Mutations in a minibinder designed against ribonuclease HII

The starting design is a 72-residue minibinder that lays two helices against the N-terminal helical stretch of ribonuclease HII from Chlamydia trachomatis serovar L2b. All structures are models, and all effects on binding are computed from them, not measured.

Target: MKSTVEQAMLFEEKSIFENQAIEQGYSQVAGVDEAGRGPLAGPVVAGACILPRGKVFLGIDDSKKLTPKQRRYLYELLLEDPEVDCGVGVISVERIDEINILEATKEAMVQAIASLRSTPDFLLVDGLFLPHKIPSLKIIKGDARSVSIAAASIIAKEYRDELMRKLHVEYPEYGFDKHKGYGTAAHLQALKHFGPCVYHRKSFSPVKESIQEGVCQ

Starting binder: MKTKEEQVEEIVELNADLFVRMSKVVGEFILEVVRNPELSDKEKLEEIEKIIDDFLRLYKKSYMRSLREVLQ

In silico complex, binder last:
């Protein structure tokens, strides 16, 4: 585990894009990221986050470096801090099948931005160009390079994981509480045995192939 | 296209800004140690020295890493 000083320094080092936007005259910089592009089931979720200026959030780091316990702790910290503005966008399986996963992801991001309590004047977006009236910067691997995007990624991931646990209550046979809709061996076996449910992305392989083969018996 | 000199100038400016911001954070950590009633004065000084040493070591490491990306 990194020391408190090291965690604070990582936070300040990863604030460069936020600081540059502030130097250019912006005051409400939002990070934007999504979770759930790859799964075979469930919605795609986007998070948006405006962090208060001058406040350090220890432990915010690349979401891939966080344990589930660390990520949950930071999620609750971000949501409970009145100076942090969090937004969430959720796009359904049906909409994903209608417009594709890339466009659904962009819709989720727009929804997340709109749900913020304050209107951001600059956007830091993870890994894609988001057509939006608010000026934006695409940052490749943004969750590793921007604290605002890292915060947004934590929000999106934890929010989506909660939704997938709720889907598990409704359809326990697929194991959504564990694989969160990703195409693990267990999920693929359940798909073969039970066929798809209403939350499966019917435009995605292997869900599409299971429908064509008539495995819903 | 940025020259090596322009890139180093940016690194210098970024690290100067980082130093200022981290000095404020380190000060907050020091005050937390001072206010801790479970530490003796000797223990407080030992913890404060560790905080300062950590910051200086990490700052040097980060600065040199940035420079090596341009000058190597």
């Amino acid at each position: 585990m990194k020391s408190t000083v090291e965690q604070a320094m990582l936070f300040e080092e990863k604030s460069i894009f936020e600081n540059q936007a502030i130097e250019q005259g912006y005051s409400q910089v939002a990070g934007v990221d999504e979770a759930g592009r790859g799964p075979l089931a469930g919605p795609v979720v986007a998070g948006a986050c405006i962090l208060p200026r001058g406040k350090v959030f220890l432990g915010i780091d690349d979401s891939k470096k966080l344990t589930p316990k660390q990520r949950r702790y930071l999620y609750e910290l971000l949501l409970e801090d009145p100076e942090v503005d969090c937004g969430v966008g959720v796009i359904s399986v049906e909409r994903i099948d209608e417009i594709n996963i890339l466009e659904a992801t962009k819709e989720a991001m727009v929804q997340a931005i709109a749900s913020l309590r304050s209107t951001p004047d600059f956007l830091l977006v993870d890994g894609l160009f988001l057509p939006h009236k608010i000026p934006s910067l695409k940052i490749i691997k943004g969750d590793a390079r921007s604290v605002s995007i890292a915060a947004a990624s934590i929000i999106a991931k934890e929010y989506r994981d909660e939704l997938m646990r709720k889907l598990h209550v409704e359809y326990p046979e697929y194991g959504f509480d564990k694989h969160k809709g990703y195409g693990t061996a267990a999920h693929l076996q359940a798909l073969k045995h039970f066929g798809p449910c209403v939350y499966h992305r019917k435009s995605f392989s292997p869900v599409k192939e299971s429908i064509q083969e008539g495995v819903c018996q | 296209m940025k020259t090596k000199e322009e890139q180093v100038e940016e690194i210098v400016e970024l690290n100067a800004d980082l130093f200022v911001r981290m000095s404020k954070v380190v000060g907050e950590f020091i005050l937390e140690v001072v206010r801790n009633p479970e530490l003796s004065d000797k223990e407080k000084l030992e913890e404060i020295e560790k905080i300062i040493d950590d910051f200086l070591r990490l700052y040097k490491k980060s600065y040199m890493r940035s420079l090596r990306e341009v000058l190597q």

On binder helix 1, Leu14 touches target Ile16, Leu18 meets Glu12 and Glu13, and Arg21 forms a salt bridge with Glu12 and hydrogen-bonds to its backbone. Met22 covers target Ala8, Met9 and Glu12, with Phe29 near the target's N terminus. On helix 2, Asp54, Leu58, Tyr59 and Ser62 run along target Val5, Glu6, Met9 and Glu13. Each trial mutates the best binder so far, the incumbent, and is compared with it.

Trial 1 is F29L+S62Y. Phe29 rests on target Thr4, Val5 and Ala8, and Ser62 hydrogen-bonds to Glu13. The pair probably ranks worse, and the starting design stays. Leu29 no longer reaches Ala8, while Tyr62 trades the hydrogen bond for packing on Met9 and Glu13. Binder Leu18 also leaves Glu13 and Leu58 leaves Met9, losses that may outweigh the new ring's contribution.

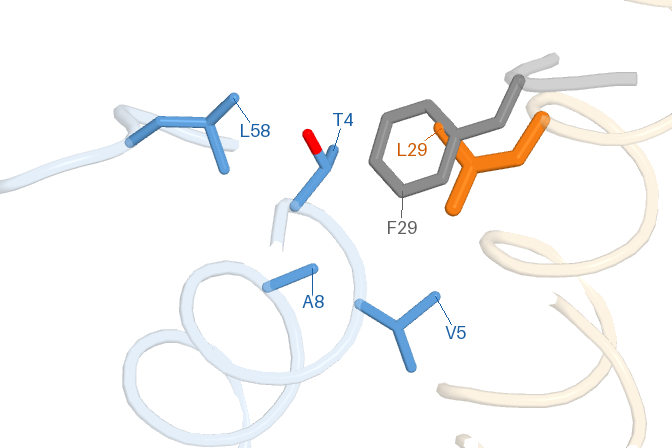
F29L is shown beside target Thr4, Val5 and Ala8, with the old side chain gray, the new one orange and target residues blue. Dashes in these pictures mark polar contacts in a single prediction; the text counts only contacts that most of the models share.

Trial 2, D54E+S62W, replaces an aspartate lying against target Val5 and the serine bonded to Glu13. It is predicted to boost binding slightly and becomes the incumbent. The longer Glu54 keeps Val5 and adds a hydrogen bond to target Ser3, while Trp62 spreads over Met9, Leu10 and Glu13. Either the added reach or the broader nonpolar cover could account for the gain.

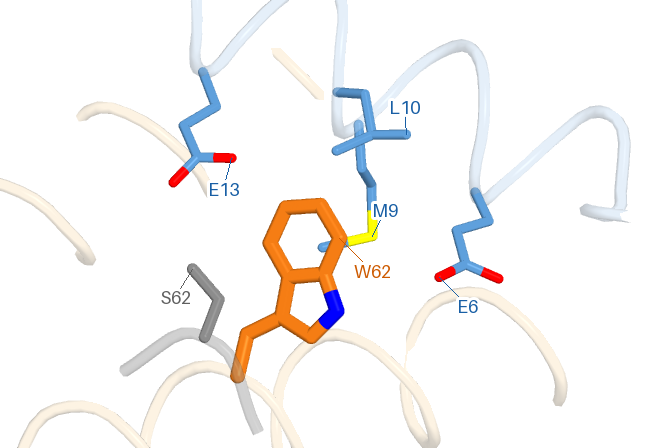
S62W is shown with target Glu6, Met9, Leu10 and Glu13.

In trial 3, V25I+W62R alters a helix 1 valine that touches Val56 in a target loop, along with the tryptophan over Met9, Leu10 and Glu13. Predicted binding is essentially unchanged, so the incumbent stays. Ile25 adds contact with target Glu12, and Arg62 gives up Met9 and Leu10 for a salt bridge with Glu13. The gains and losses may roughly cancel.

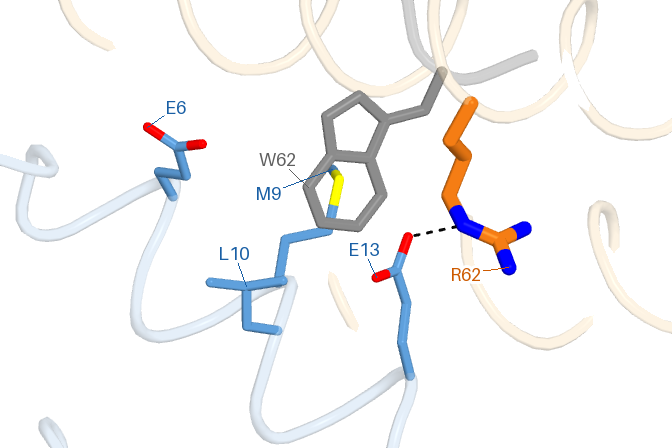
W62R is shown with target Glu6, Met9, Leu10 and Glu13.

Trial 4 makes N15R+F29L on helix 1. Asn15 has no stable partner, and Phe29 sits on target Thr4, Val5 and Ala8. The design is predicted to bind far more tightly, and both mutations are carried forward. Arg15 forms a salt bridge with target Glu13, and Leu29 retains Thr4 and Val5. Binder Leu18 now meets Glu13 and Ile16, and Met22 also reaches Glu13. A positive charge beside this acidic stretch is a plausible cause, especially as F29L brings no evident benefit in trial 1, but neither mutation is tested alone.

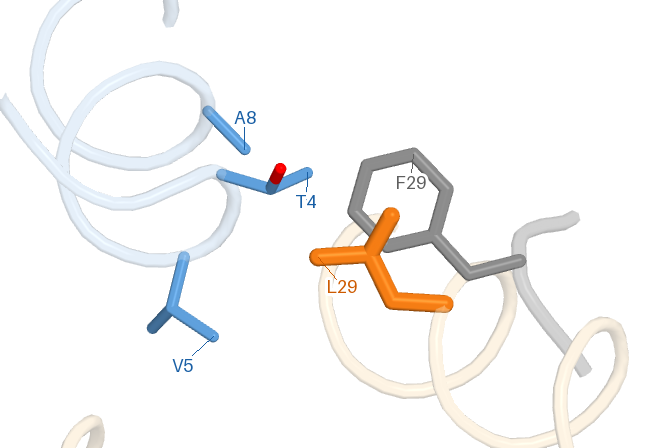
F29L is shown with target Thr4, Val5 and Ala8.

Trial 5, K50S+Y59F, changes helix 2, where Lys50 makes no lasting target contact and Tyr59 only grazes Met9. It ranks far worse and is discarded. Ser50 and Phe59 engage the target no more than their predecessors, so local contacts do not explain the result. On helix 1, however, the Arg15 salt bridge and the packing on target Ile16 disappear, and Arg21 comes close to the like-charged target Arg53.

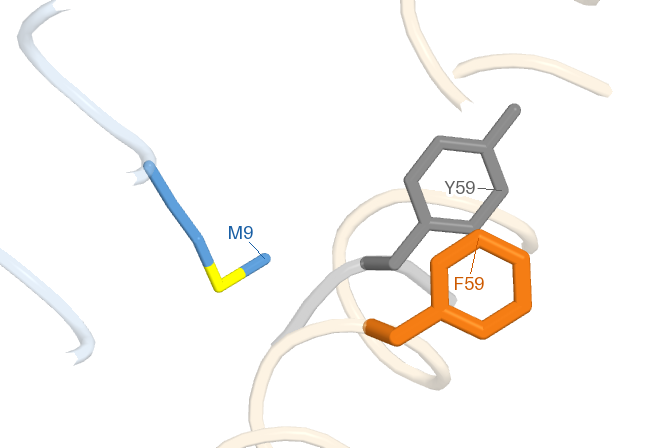
Y59F is shown with target Met9.

Trial 6 is L58Y, at a helix 2 leucine lying on target Glu6 and Met9. It is predicted to diminish binding slightly and is not kept. Tyr58 preserves those contacts and hydrogen-bonds to target Glu13, but Arg15 loses its salt bridge to that glutamate and Leu18 leaves Ile16. The new bond may come at the expense of more useful interactions.

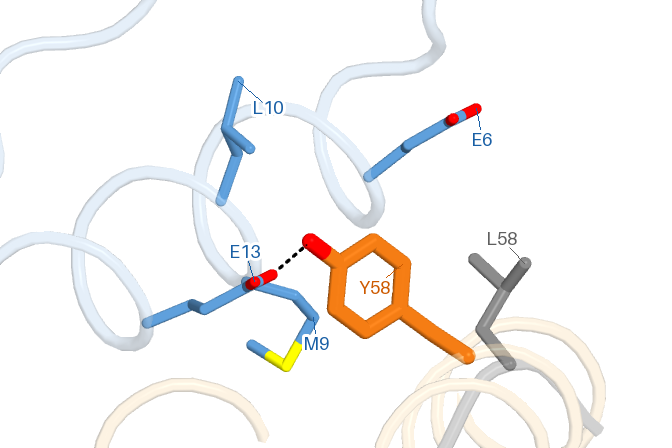
L58Y is shown with target Glu6, Met9, Leu10 and Glu13.

Trial 7 tests R21S+W62E. In the incumbent, Arg21 hydrogen-bonds to target Asn19 and pairs with Glu23, while Trp62 covers Glu6, Met9, Leu10 and Glu13. The variant is predicted to bind far more weakly and is dropped. Ser21 merely brushes target Glu12, and Glu62 puts a negative charge beside Glu13. Lost contacts and repulsion probably both contribute, in unknown shares.

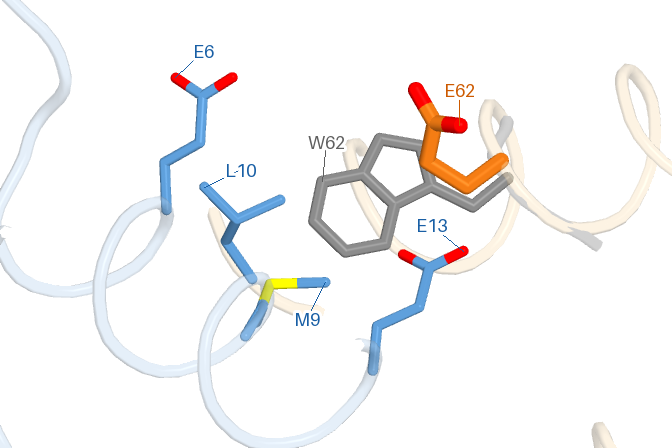
W62E is shown with target Glu6, Met9, Leu10 and Glu13.

Trial 8, W62S, restores the original serine in place of the tryptophan spanning target Glu6, Met9, Leu10 and Glu13. It ranks worse, and Trp62 stays. Serine recovers its hydrogen bond to Glu13 but leaves the rest of the patch bare, and binder Arg21 loses its polar links to Asn19 and Glu23. Broad packing appears to be worth more here than the small side chain's bond.

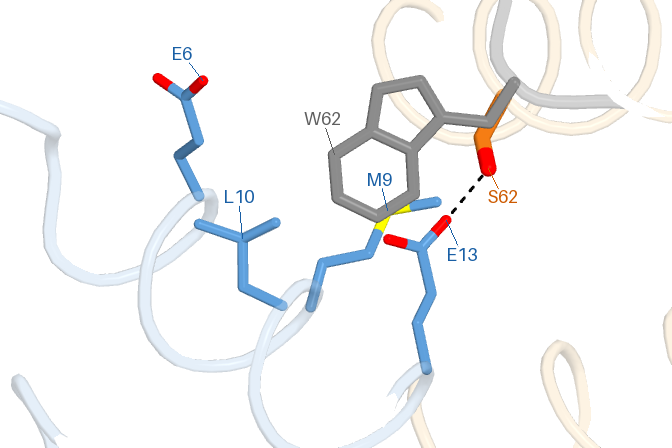
W62S is shown with target Glu6, Met9, Leu10 and Glu13.

In trial 9, R21L replaces the arginine that reaches target Asn19 and Glu23. The mutation is predicted to diminish binding greatly and is rejected. The binder cannot be placed reliably on the target, so no new contacts can be described. Leucine's lack of charge and of side-chain hydrogen-bond donors is a possible reason.

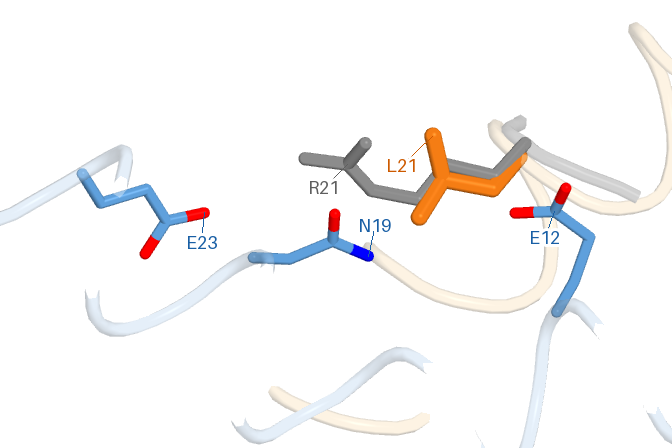
R21L is shown with target Glu12, Asn19 and Glu23.

Trial 10 makes L18K, where the helix 1 leucine nestles against target Glu13 and Ile16. It ranks far worse, leaving the incumbent in place. Lys18 forms a salt bridge with Glu13, but Arg15 loses its own, and neither Lys18 nor binder Leu14 holds Ile16. The lysine seems to compete for an already paired glutamate while giving up hydrophobic contact.

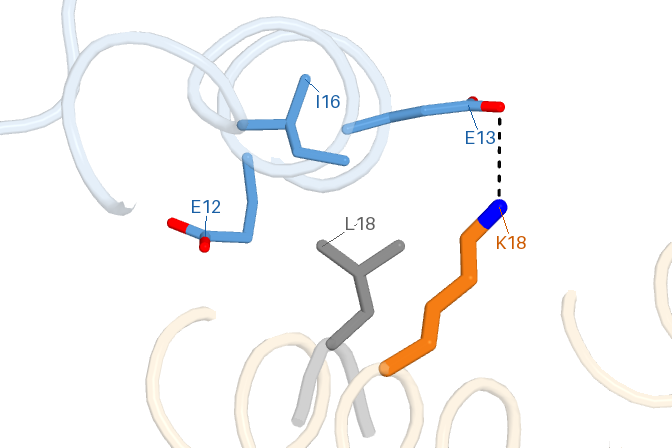
L18K is shown with target Glu12, Glu13 and Ile16.

Trial 11 is M22F+L58H. Met22 contacts target Met9, Glu12 and Glu13, and Leu58 contacts Glu6 and Met9. The pair is predicted to bind far more weakly and is set aside. Both rings keep those partners, and His58 adds a hydrogen bond to target Ser3. Binder Trp62 and Arg65 make polar contacts with Glu13, while Arg15 and Leu18 let go of it and Arg21 loses its bond to Asn19. One or both rigid rings may shift helix 1 on the target.

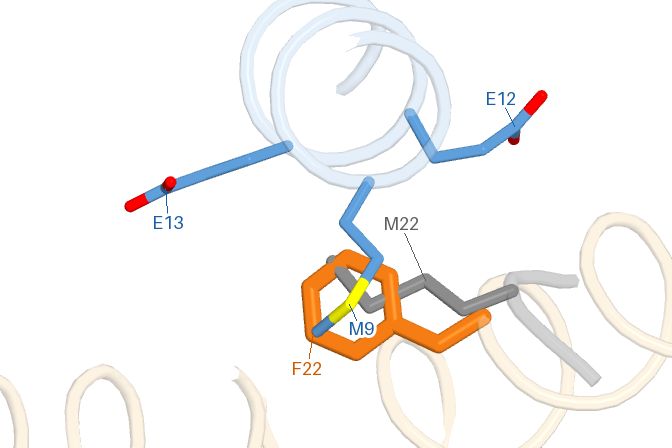
M22F is shown with target Met9, Glu12 and Glu13.

Trial 12, R21K, exchanges the arginine at target Asn19 and Glu23 for another basic residue. It ranks far worse and is not adopted. Lys21 lies against target Glu12 without the former polar contacts, and binder Leu14 slips off Ile16. Charge alone seems insufficient; together with the serine and leucine variants, this suggests a need for arginine's reach and hydrogen-bonding guanidinium group.

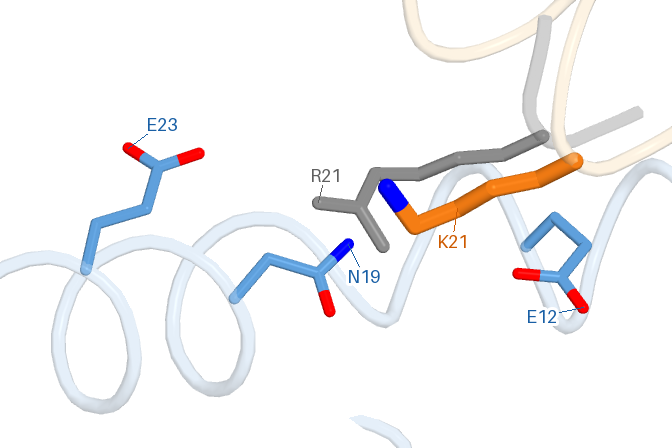
R21K is shown with target Glu12, Asn19 and Glu23.

Trial 13 applies L58H+W62V to residues that share target Glu6 and Met9, with the tryptophan extending to Leu10 and Glu13. It is predicted to diminish binding sharply, and the incumbent stands. His58 retains only Glu6, and Val62 scarcely reaches Met9 and Glu13. Thinner nonpolar cover over Met9 is a likely cause, though it cannot be assigned to either mutation alone.

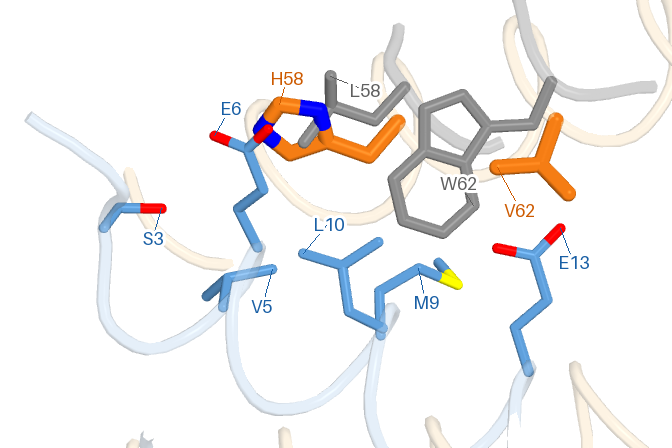
L58H+W62V is shown with target Ser3, Val5, Glu6, Met9, Leu10 and Glu13.

Trial 14 is Y59I, at the tyrosine that skims target Met9. The variant is predicted to bind more weakly and is discarded. Ile59 makes fuller contact with Met9, yet binder Leu14 and Leu18 leave Ile16 and the Arg15 salt bridge breaks. The resemblance to trial 5 suggests that tyrosine helps indirectly to position the binder.

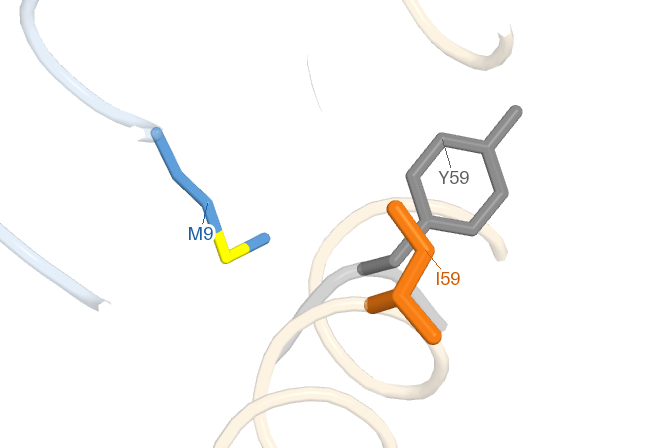
Y59I is shown with target Met9.

Trial 15, L58Y+Y59W, enlarges the leucine on target Glu6 and Met9 and the tyrosine at the edge of Met9. It ranks far worse and is dropped. Tyr58 again hydrogen-bonds to Glu13, Trp59 finds no stable partner, and binder Arg15 and Leu18 lose their former contacts. Since L58Y alone costs little, Y59W probably accounts for the further decline, at least alongside Tyr58.

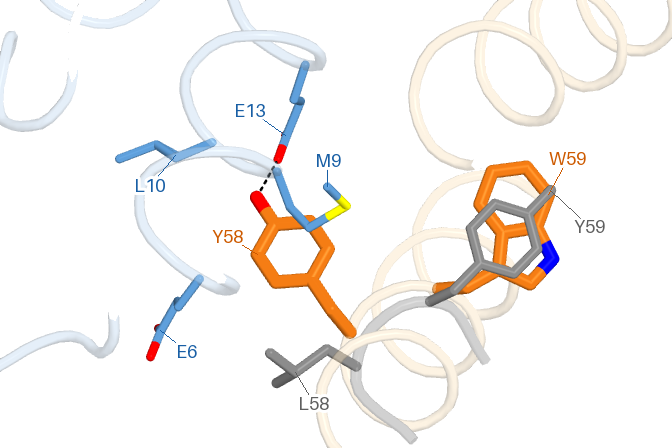
L58Y+Y59W is shown with target Glu6, Met9, Leu10 and Glu13.

In trial 16, D41K reverses the charge of a helix 2 residue with no persistent target contact. It is predicted to bind slightly more tightly and becomes the incumbent. Lys41 also stays clear of the target. Binder Val25 gains contact with Ala8, and Arg21 gains packing on Glu12 while losing its salt bridge to Glu23. A less negative binder may suit this acidic site, but no direct contact explains the gain.

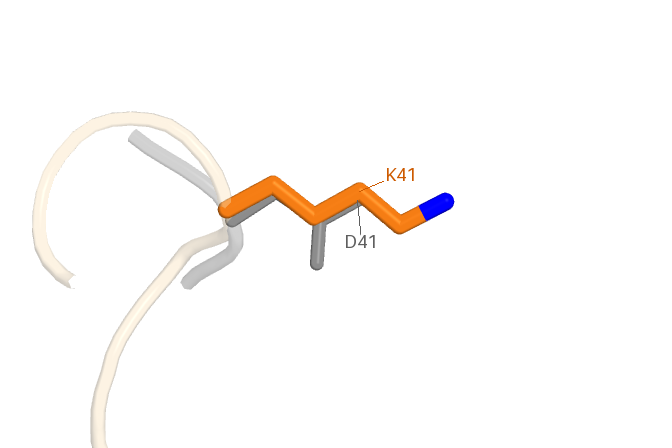
D41K is shown with no target residue near enough to draw.

Trial 17 is L14M+F55W. Leu14 on helix 1 touches target Ile16, and Phe55 on helix 2 touches Met9. The pair ranks far worse and is not kept. Both new residues retain those partners, while binder Met22 loses Glu12, Trp62 loses Glu6, and Arg21 turns from Glu12 back to Glu23. The altered shapes may disturb the fit, although these modest changes do not clearly explain so large a drop.

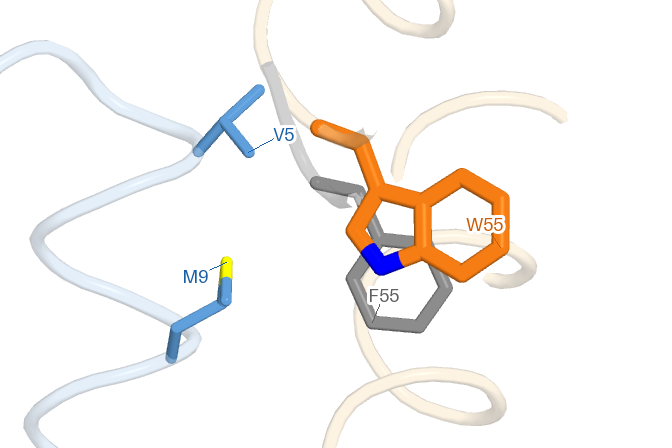
F55W is shown with target Val5 and Met9.

The best design overall comes from trial 16 and carries N15R+F29L+D41K+D54E+S62W. It is predicted to bind far more tightly than the starting design, and its interface is modelled with confidence.

Final binder: MKTKEEQVEEIVELRADLFVRMSKVVGELILEVVRNPELSKKEKLEEIEKIIDEFLRLYKKWYMRSLREVLQ

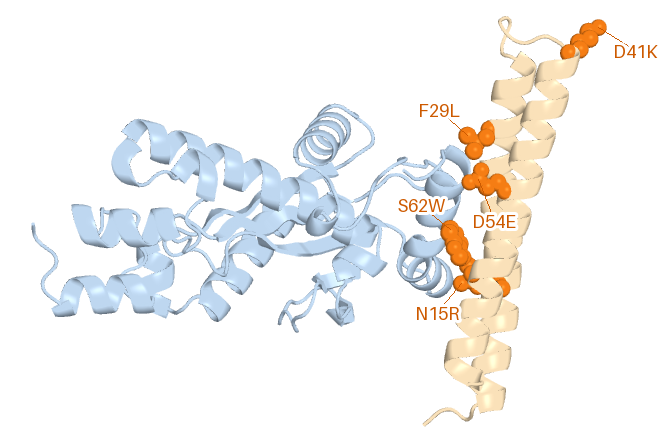
The final complex is shown with the target pale blue, the binder pale orange and side chains that differ from the start as orange spheres.

The predictions favor a binder that covers the nonpolar residues of the target helix and meets the nearby polar ones with arginine. On binder helix 1, this means Arg15 paired with target Glu13, Leu14 and Leu18 on Ile16, and Arg21 hydrogen-bonded to Asn19 and lying against Glu12; a salt bridge to Glu23 appears dispensable. Nonpolar Met22, Val25 and Leu29 continue the cover toward target Thr4. On helix 2, the favored arrangement has Ile51 and Glu54 on target Val5, with Glu54 reaching Ser3, and hydrophobic Phe55, Leu58 and Trp62 around Met9. Position 62 appears to need a large side chain, with tryptophan preferred to serine and arginine comparable when accompanied by V25I. Tyr59 is best retained despite its marginal contact.

The predictions disfavor replacing binder Arg21, even with lysine, or putting lysine at position 18. On the less direct evidence of paired mutations, they also argue against glutamate or valine at 62, histidine at 58, and larger side chains at 22 and 55. New hydrogen bonds or salt bridges to target Glu13 deserve particular caution when they displace Arg15: the loss of that pairing, or of packing on target Ile16, recurs among the designs predicted to bind more weakly.